The starting design is a 93-residue minibinder that lays two helices across the strands and loops of an Ig-like C2-type domain from human Fc receptor-like protein 1.

Target: PVADVSLETQPPGGQVMEGDRLVLICSVAMGTGDITFLWYKGAVGLNLQSKTQRSLTAEYEIPSVRESDAEQYYCVAENGYGPSPSGLVSIT

Starting design: SNSRPVTDEELEEEIGLLRWLSEWALKAARAGPYSPEARRRRERDLAFNRQQLRNIVREARKSKDPKKRREMLAALREIRRDLDEVERLLRAN

Modelled complex:
């Protein structure tokens, strides 16, 4: 099973200005095989994208941040042995 | 800031996601004994699942379709019972 799922941002800390590039980086500390990463926007969670790959980390890019992107985000990672969510990360 | 209302269809998708997360959390809690690291992960996942439950219940109560609202809240009560069981199991282990 995947372990220690986290969501990080570039730039770090999630403080961006409108128009900036923002990258949401979903990582796991441990997991085998193909890992599916799913990104969600908002407290209840609107799915933004999913990617399946043989790596412990995946990125979702917002090329130009808008005011509506100032929200909470999280990701879920899973590899067939049970999903696990990250914590919530706020973008300001 | 809530830029647009959440639709019943979106809420139903989010209930499905929370059910998926909660079912696996319950399976993991039942599979003890487990390492201190696994316990911390399970506690963190429980906290996340409870926060999502609160958020989704708040939005489901706003639904203007009484039948869908009732069905969603019933599903959310089932999920709450599962999360309560996860908590009980984690405290016992």
């Amino acid at each position: 099973p995947v372990a220690d799922v986290s969501l990080e941002t570039q730039p770090p800390g999630g403080q961006v200005m409108e128009g900036d590039r923002l990258v949401l980086i979903c990582s796991v500390a441990m997991g085998t095989g193909d890992i599916t990463f799913l990104w969600y926007k908002g407290a209840v969670g609107l799915n933004l994208q999913s990617k399946t790959q043989r790596s412990l980390t995946a990125e979702y890019e917002i090329p130009s941040v808008r005011e509506s992107d100032a929200e909470q985000y999280y990701c879920v990672a899973e590899n067939g042995y049970g999903p696990s969510p990250s914590g919530l990360v706020s973008i300001t | 800031s809530n830029s647009r209302p959440v639709t019943d269809e979106e809420l139903e998708e989010e209930i499905g996601l929370l059910r998926w997360l909660s079912e696996w959390a319950l399976k993991a809690a039942r599979a003890g004994p487990y390492s201190p690291e696994a316990r911390r992960r399970r506690e963190r996942d429980l906290a996340f699942n409870r926060q999502q439950l609160r958020n989704i219940v708040r939005e489901a109560r706003k639904s203007k379709d009484p039948k869908k609202r009732r069905e969603m809240l019933a599903a959310l009560r089932e999920i709450r019972r599962d999360l309560d069981e996860v908590e009980r199991l984690l405290r016992a282990n």

On helix 1, the binder's Glu14 rests against the target's Val44 and Gly45, and Leu17 against the target's Tyr40. The binder's Trp20, Leu21 and Trp24 gather around the target's Pro83. On helix 2, Phe48 covers the target's Tyr74, Pro85 and Leu88, while Asp45 hydrogen-bonds to the target's Ser84, and Gln52 and Asn55 to the backbone of its Ala43.

All structures and binding outcomes here are computational estimates, and none has been measured. Every swap is made in the binder, and each mutant is compared with the parent sequence, meaning the best design so far.

Consider E14K/F48I. Relative to the parent sequence, the predicted affinity is greatly lowered, and the complex cannot be modelled reliably. Lysine reverses the charge beside the target's Val44, while isoleucine removes the ring that covered the target's Tyr74, Pro85 and Leu88. Either could be responsible.

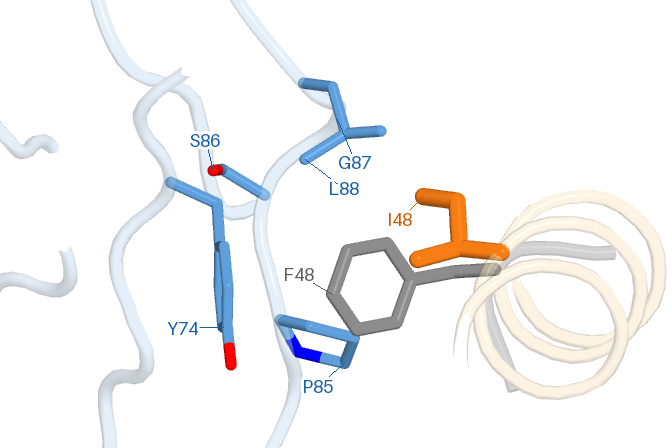
F48I, laid onto the parent's pose by the target's Tyr74, Pro85 and Leu88, with the old side chain gray, the new one orange and target residues blue. Here and below, any dashes link polar atoms that lie close in one sampled model; the text follows the consensus of the predictions, so the two can differ.

Introduced into the binder, W20H/N55F gives a predicted affinity that is compromised. His20 hydrogen-bonds to the target's Glu78 and still meets its Pro83, but offers less surface than tryptophan. Phe55 touches the target's Ala43 and Leu88, giving up the backbone hydrogen bond. The new contacts apparently do not repay the losses.

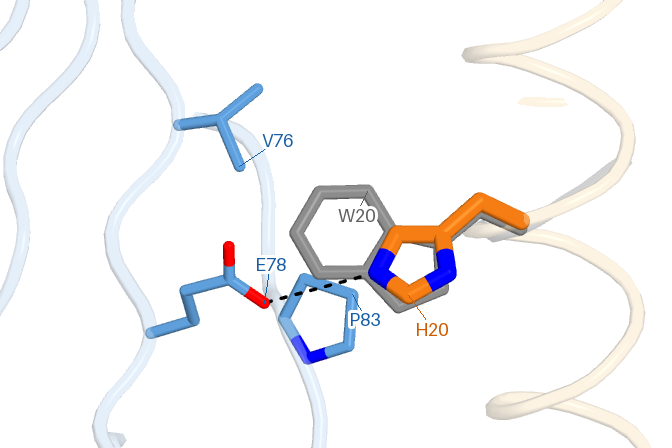
W20H beside the target's Val76, Glu78 and Pro83.

All told, the W24M/I56Y mutant is expected to bind much more weakly. No dependable pose emerges. In the parent, Trp24 lies along the target's Tyr81, Gly82 and Pro83, a stretch that suits a flat ring, and Ile56 meets the target's Val44. Flexible methionine and bulky tyrosine could each disturb that fit.

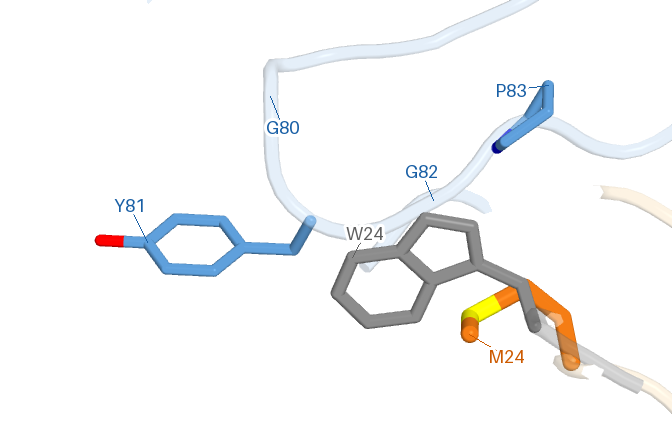
W24M beside the target's Tyr81, Gly82 and Pro83.

Carrying E14I/L21E, the binder is predicted to bind about like the parent sequence. Ile14 keeps the contacts with the target's Val44 and Gly45 and adds its Tyr40, while Glu21 stays against the target's Pro83. The binder's Ser3 and Gln52 gain hydrogen bonds to the target's Glu71 and Tyr74, respectively. Removing a charge from one nonpolar spot may offset adding one at another.

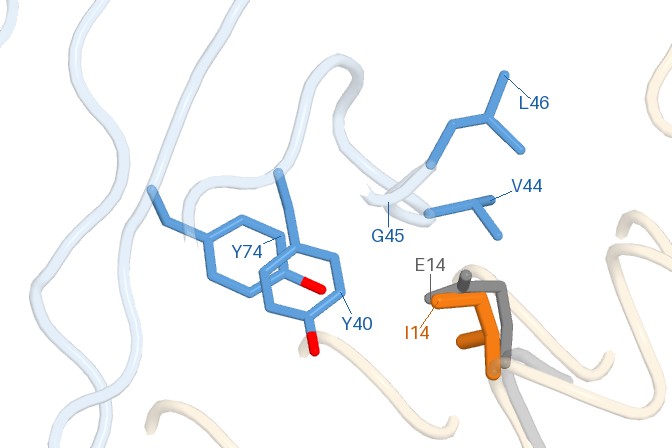
E14I beside the target's Tyr40, Val44 and Gly45.

Consider Q52R/E59D. The computed affinity falls sharply, and the binder has no convincing placement. Gln52 had bonded to the backbone of the target's Ala43, whereas Glu59 only grazed its Val44. A long, charged arginine may be hard to accommodate by this nonpolar loop, though the swaps are not tested separately.

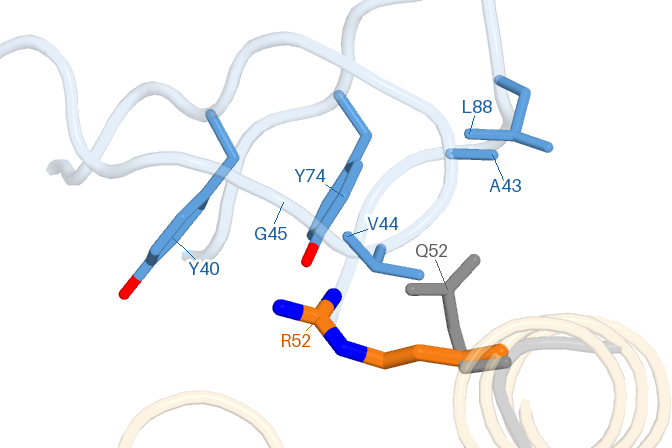
Q52R, laid onto the parent's pose near the target's Ala43, Val44 and Tyr74.

Introduced together, E14A/R42H gives a greatly improved predicted affinity, and this mutant becomes the parent sequence. Ala14 touches the target's Val44 but no longer its Gly45, and position 42 has no lasting target contact before or after. A small, uncharged side chain plausibly lets helix 1 settle closer, although an indirect contribution from His42 cannot be excluded. In this parent, the binder's Trp20 and Leu21 also reach the target's Val76, and Leu17 its Tyr74.

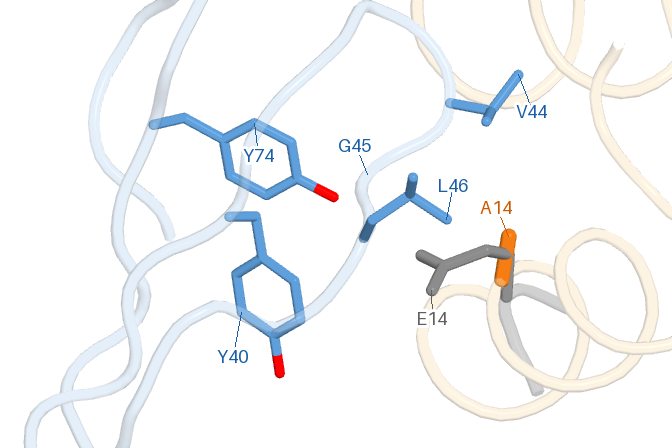
E14A beside the target's Tyr40, Val44 and Gly45.

All told, the W20Y/I56Y mutant binds far more weakly in the prediction. Tyr20 hydrogen-bonds to the target's Glu78 but misses its Val76, and Tyr56 adds a bond to the backbone of the target's Val44. The binder's Glu10, Leu21 and Glu59 lose their contacts with the target's Leu46, Val76 and Val44, respectively, which suggests that the helices sit less snugly.

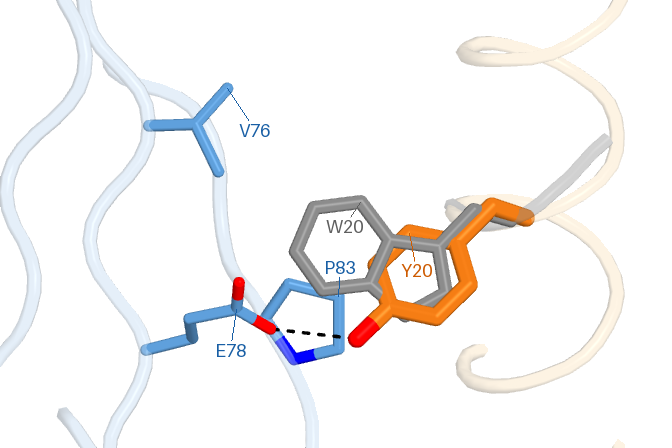
W20Y near the target's Val76, Glu78 and Pro83.

Carrying W20Y/Q51E, the binder is expected to bind worse than the parent sequence. Glu51 lies more fully against the target's Leu88 than glutamine did, placing a charge by a nonpolar side chain. Tyr20 again bonds to the target's Glu78, and both it and the binder's Leu21 lose the target's Val76. That bond seems a poor exchange for nonpolar coverage.

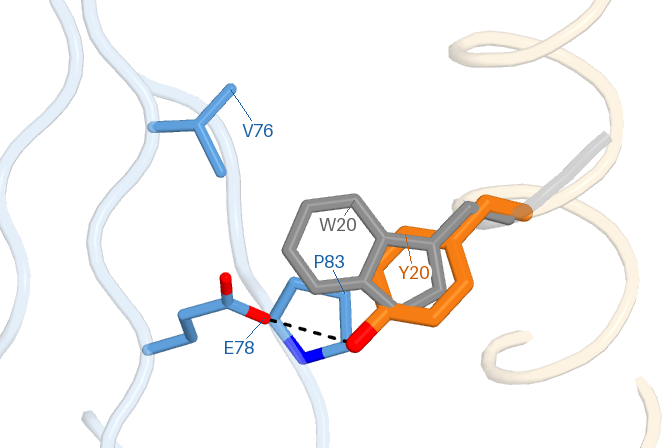
W20Y with the target's Val76, Glu78 and Pro83.

Consider L17V/W20Y. Relative to the parent sequence, the modelled affinity is lowered. The shorter Val17 keeps the target's Tyr40 but cannot reach its Tyr74, and Tyr20 once more trades the target's Val76 for a bond to its Glu78. The recurring decline points toward tyrosine at position 20, though it always has a companion swap.

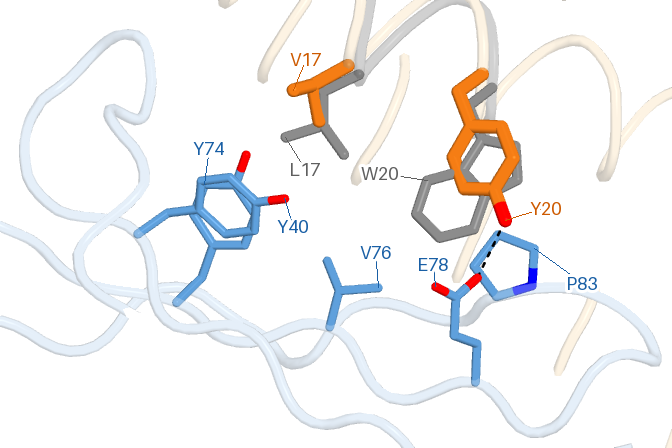
L17V/W20Y beside the target's Tyr40, Tyr74, Val76, Glu78 and Pro83.

Introduced into the binder, L21Y/R41D leaves the predicted affinity severely compromised. Leucine touched the target's Val76 and Pro83, but tyrosine only brushes the proline. Arg41 rested on the target's Ala3, whereas Asp41 brings a negative charge near its Asp4. The binder's Leu17 also loses the target's Tyr74. Poorer packing and repulsion probably outweigh the gains, which include a bond from the binder's Trp24 to the backbone of the target's Tyr81.

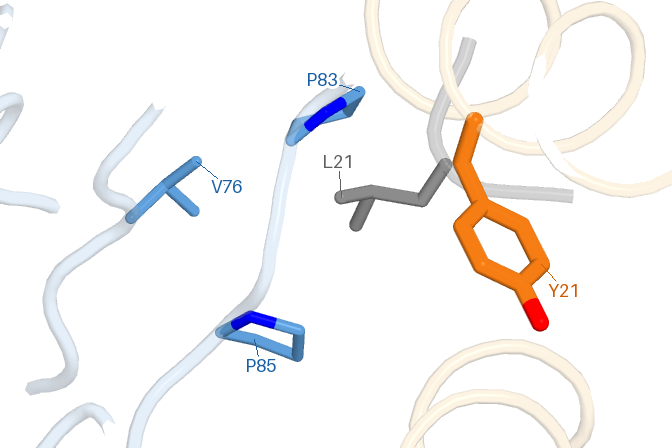
L21Y beside the target's Val76, Pro83 and Pro85.

All told, the V6I/E37K mutant is predicted to bind much as before, so the parent sequence stands. Ile6, in a binder loop, meets the target's Val44 just as valine did. Lys37 suits the target's Asp4 in charge but makes only glancing contact, so the interface is little altered.

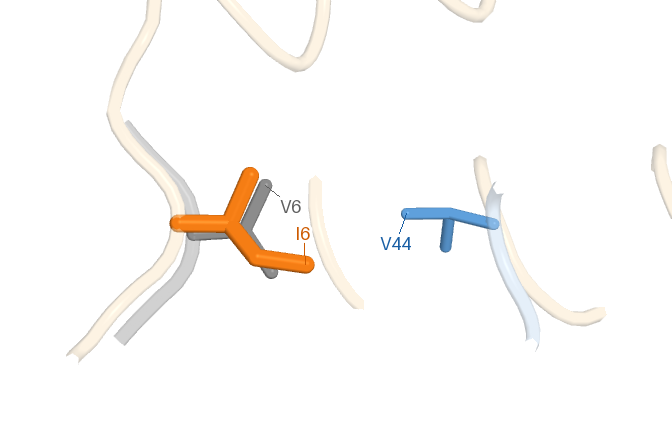
V6I beside the target's Val44.

Carrying D45N/Q52L, the binder is predicted to bind better, and this mutant becomes the parent sequence. Asn45 keeps the hydrogen bond to the target's Ser84 without a charge, though it loses contact with the target's Pro85. Leu52 exchanges the backbone bond to the target's Ala43 for nonpolar contact with its Val44. The binder's Trp20 now also reaches the target's Leu38. Both swaps may make the interface easier to bury away from water, and the credit is shared.

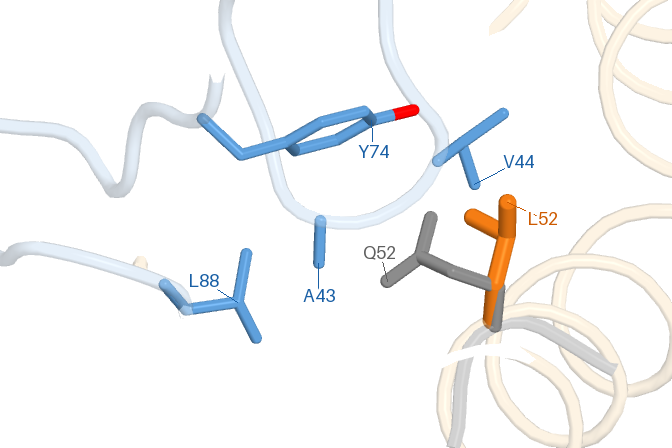
Q52L beside the target's Ala43, Val44 and Tyr74.

Consider W20R/L52Q. The expected affinity is greatly lowered. Of the target's Leu38, Val76, Glu78 and Pro83, all touched by tryptophan, Arg20 retains only the proline. Gln52 bonds to the backbone of the target's Ala43 and Val44, while the binder's Asn55 loses its bond to that loop. A new salt bridge from the binder's Arg41 to the target's Asp4 apparently cannot make up for the lost coverage.

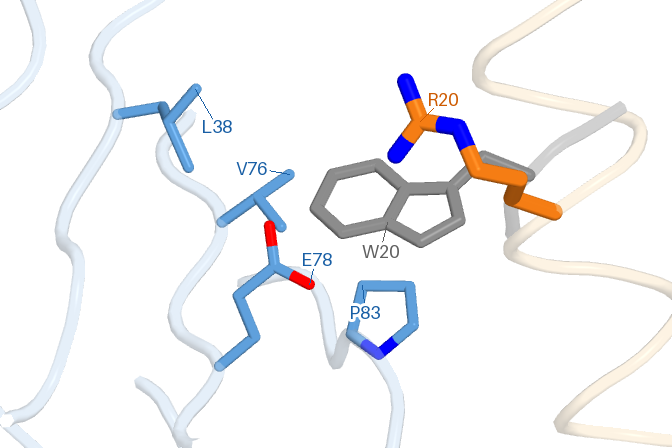
W20R beside the target's Leu38, Val76, Glu78 and Pro83.

Introduced into the parent sequence, R4L/L52W gives a much poorer computed affinity. Leu4 loses arginine's faint contact with the target's Leu46. Trp52 touches and hydrogen-bonds to both Val44 and Tyr74 of the target, yet the binder's Leu17 loses that tyrosine, and Trp20 loses the target's Leu38 and Val76. The large ring may prop helix 1 away from the strands.

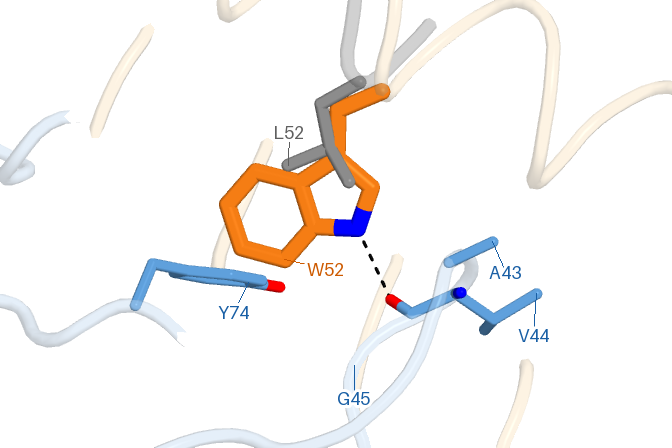
L52W beside the target's Ala43, Val44 and Tyr74.

All told, the R4E/F48V mutant is modelled as binding more weakly. Glu4 has no persistent target contact. Val48 keeps the target's Pro85 and Ser86 but falls short of its Tyr74 and Leu88. The binder's Leu52 shifts from the target's Val44 to its Tyr74, and Trp20 loses the target's Leu38 and Val76. As with F48I, a smaller side chain may leave this patch underfilled.

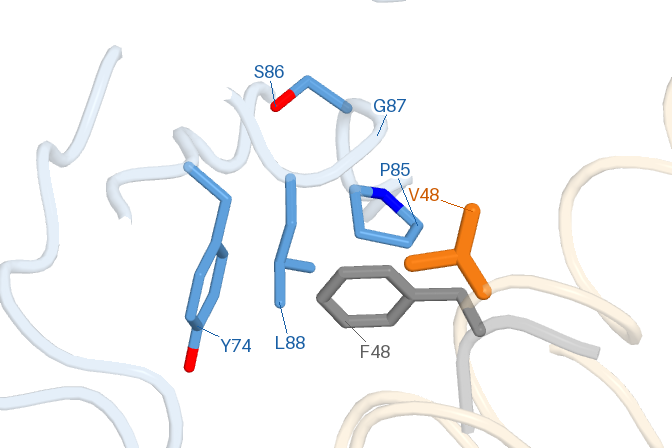
F48V beside the target's Tyr74, Pro85, Ser86 and Leu88.

Carrying N45H/L52Q, the binder is expected to bind worse than the parent sequence. His45 leans on the target's Pro85 and forfeits the bond to its Ser84. Gln52 leaves the target's Val44 for the backbone of its Ala43, and the binder's Trp20 again loses the target's Leu38 and Val76. Either swap could be loosening the fit.

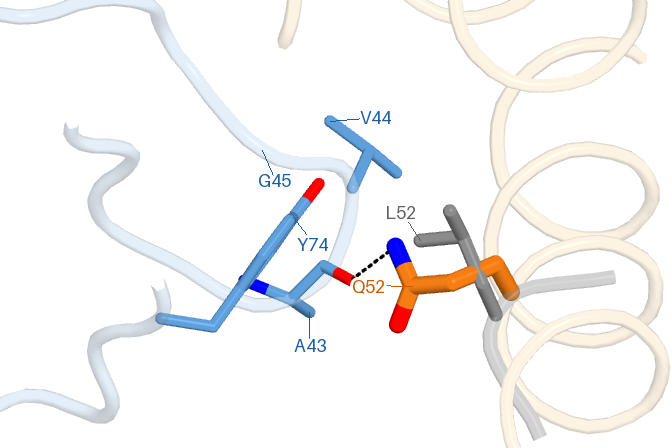
L52Q beside the target's Ala43, Val44 and Tyr74.

Consider L17M/L52Q. Relative to the parent sequence, the predicted affinity is lowered. Met17 holds the target's Tyr40 but loses its Tyr74. Gln52 touches that tyrosine and bonds to the backbone of the target's Ala43 and Val44, in place of leucine's nonpolar contact. Each return to glutamine fares worse, which is consistent with a preference for leucine but does not isolate it.

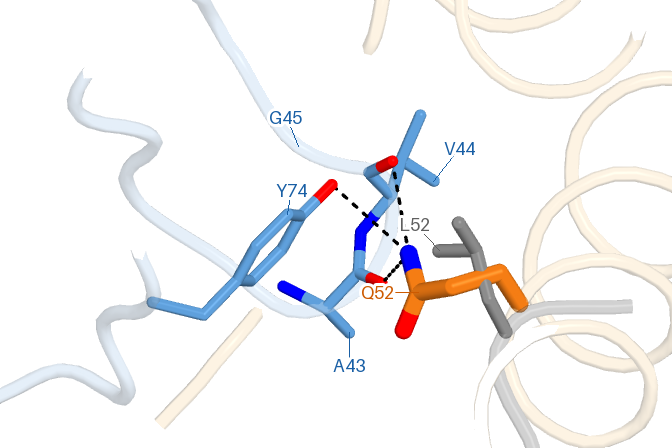
L52Q near the target's Ala43, Val44, Gly45 and Tyr74.

Introduced into the binder, L11K/E37R gives a predicted affinity that is essentially conserved, and the parent sequence is kept. Lys11 gives up a marginal contact with the target's Val44. Arg37 replaces a like-charge approach to the target's Asp4 with a salt bridge, and the binder's Asn45 gains contact with the target's Pro85. The contacts do not explain the lack of benefit, though exposed salt bridges often contribute little.

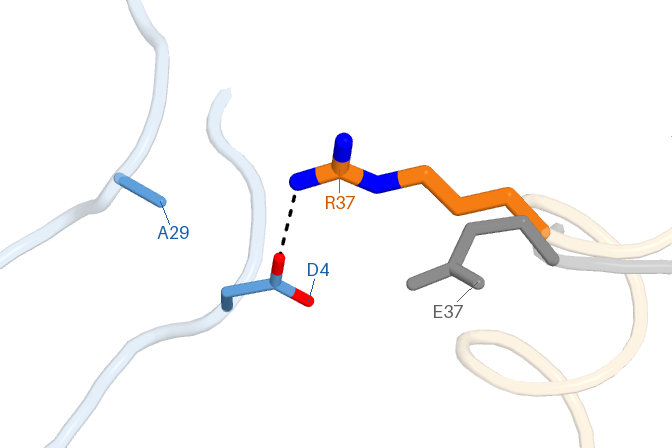
E37R beside the target's Asp4 and Ala29.

All told, the L17F/W20H mutant is predicted to bind far more weakly. Phe17 keeps the target's Tyr40 and Tyr74 and adds its Val76. His20, however, loses the target's Leu38 and Val76 and only skims its Glu78 and Pro83, while the binder's Glu10 leaves the target's Leu46. A ring at position 17 apparently cannot stand in for tryptophan at position 20.

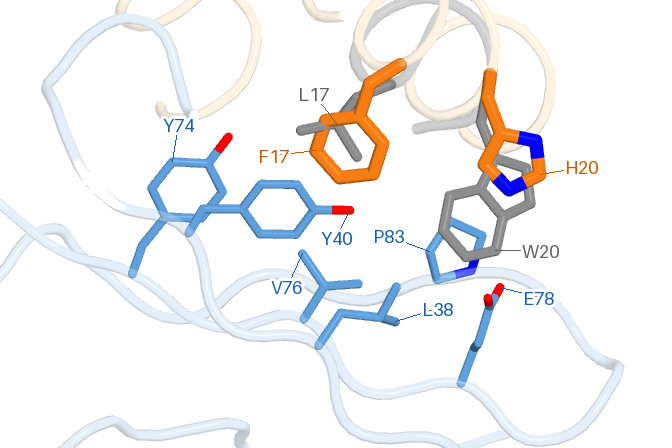
L17F/W20H beside the target's Leu38, Tyr40, Tyr74, Val76, Glu78 and Pro83.

The best design overall carries E14A/R42H/D45N/Q52L. Its interface is modelled with confidence, and it is predicted to bind far better than the starting design.

Final design: SNSRPVTDEELEEAIGLLRWLSEWALKAARAGPYSPEARRRHERNLAFNRQLLRNIVREARKSKDPKKRREMLAALREIRRDLDEVERLLRAN

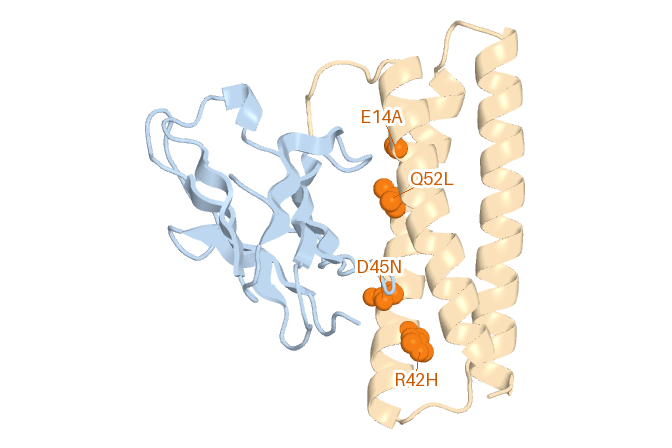
The final complex, with the target pale blue, the binder pale orange and the side chains that differ from the start as orange spheres.

The predictions favor a binder that covers this target's nonpolar surface closely, although paired swaps make each preference an inference. On helix 1, they favor tryptophan at position 20, spanning the target's Leu38, Val76, Glu78 and Pro83, and at position 24, along the target's Tyr81 to Pro83. Leucine suits position 17, against the target's Tyr40 and Tyr74, and position 21, against its Val76 and Pro83. Position 14 does best with small, uncharged alanine beside the target's Val44.

On helix 2, they favor phenylalanine at position 48, over the target's Tyr74, Pro85 and Leu88, and medium-sized aliphatic side chains at 52 and 56, against the target's Val44. Asparagines at 45 and 55 supply neutral hydrogen bonds to the target's Ser84 and Ala43 backbone.

The predictions weigh against replacing the binder's anchoring aromatic rings, putting bulky rings at positions 21, 52 or 56, and placing positive charges at 14 or 52 or an acid at 41. A positive charge at position 37, facing the target's Asp4, brings no evident gain, and added hydrogen bonds are poor compensation wherever nonpolar contact is lost.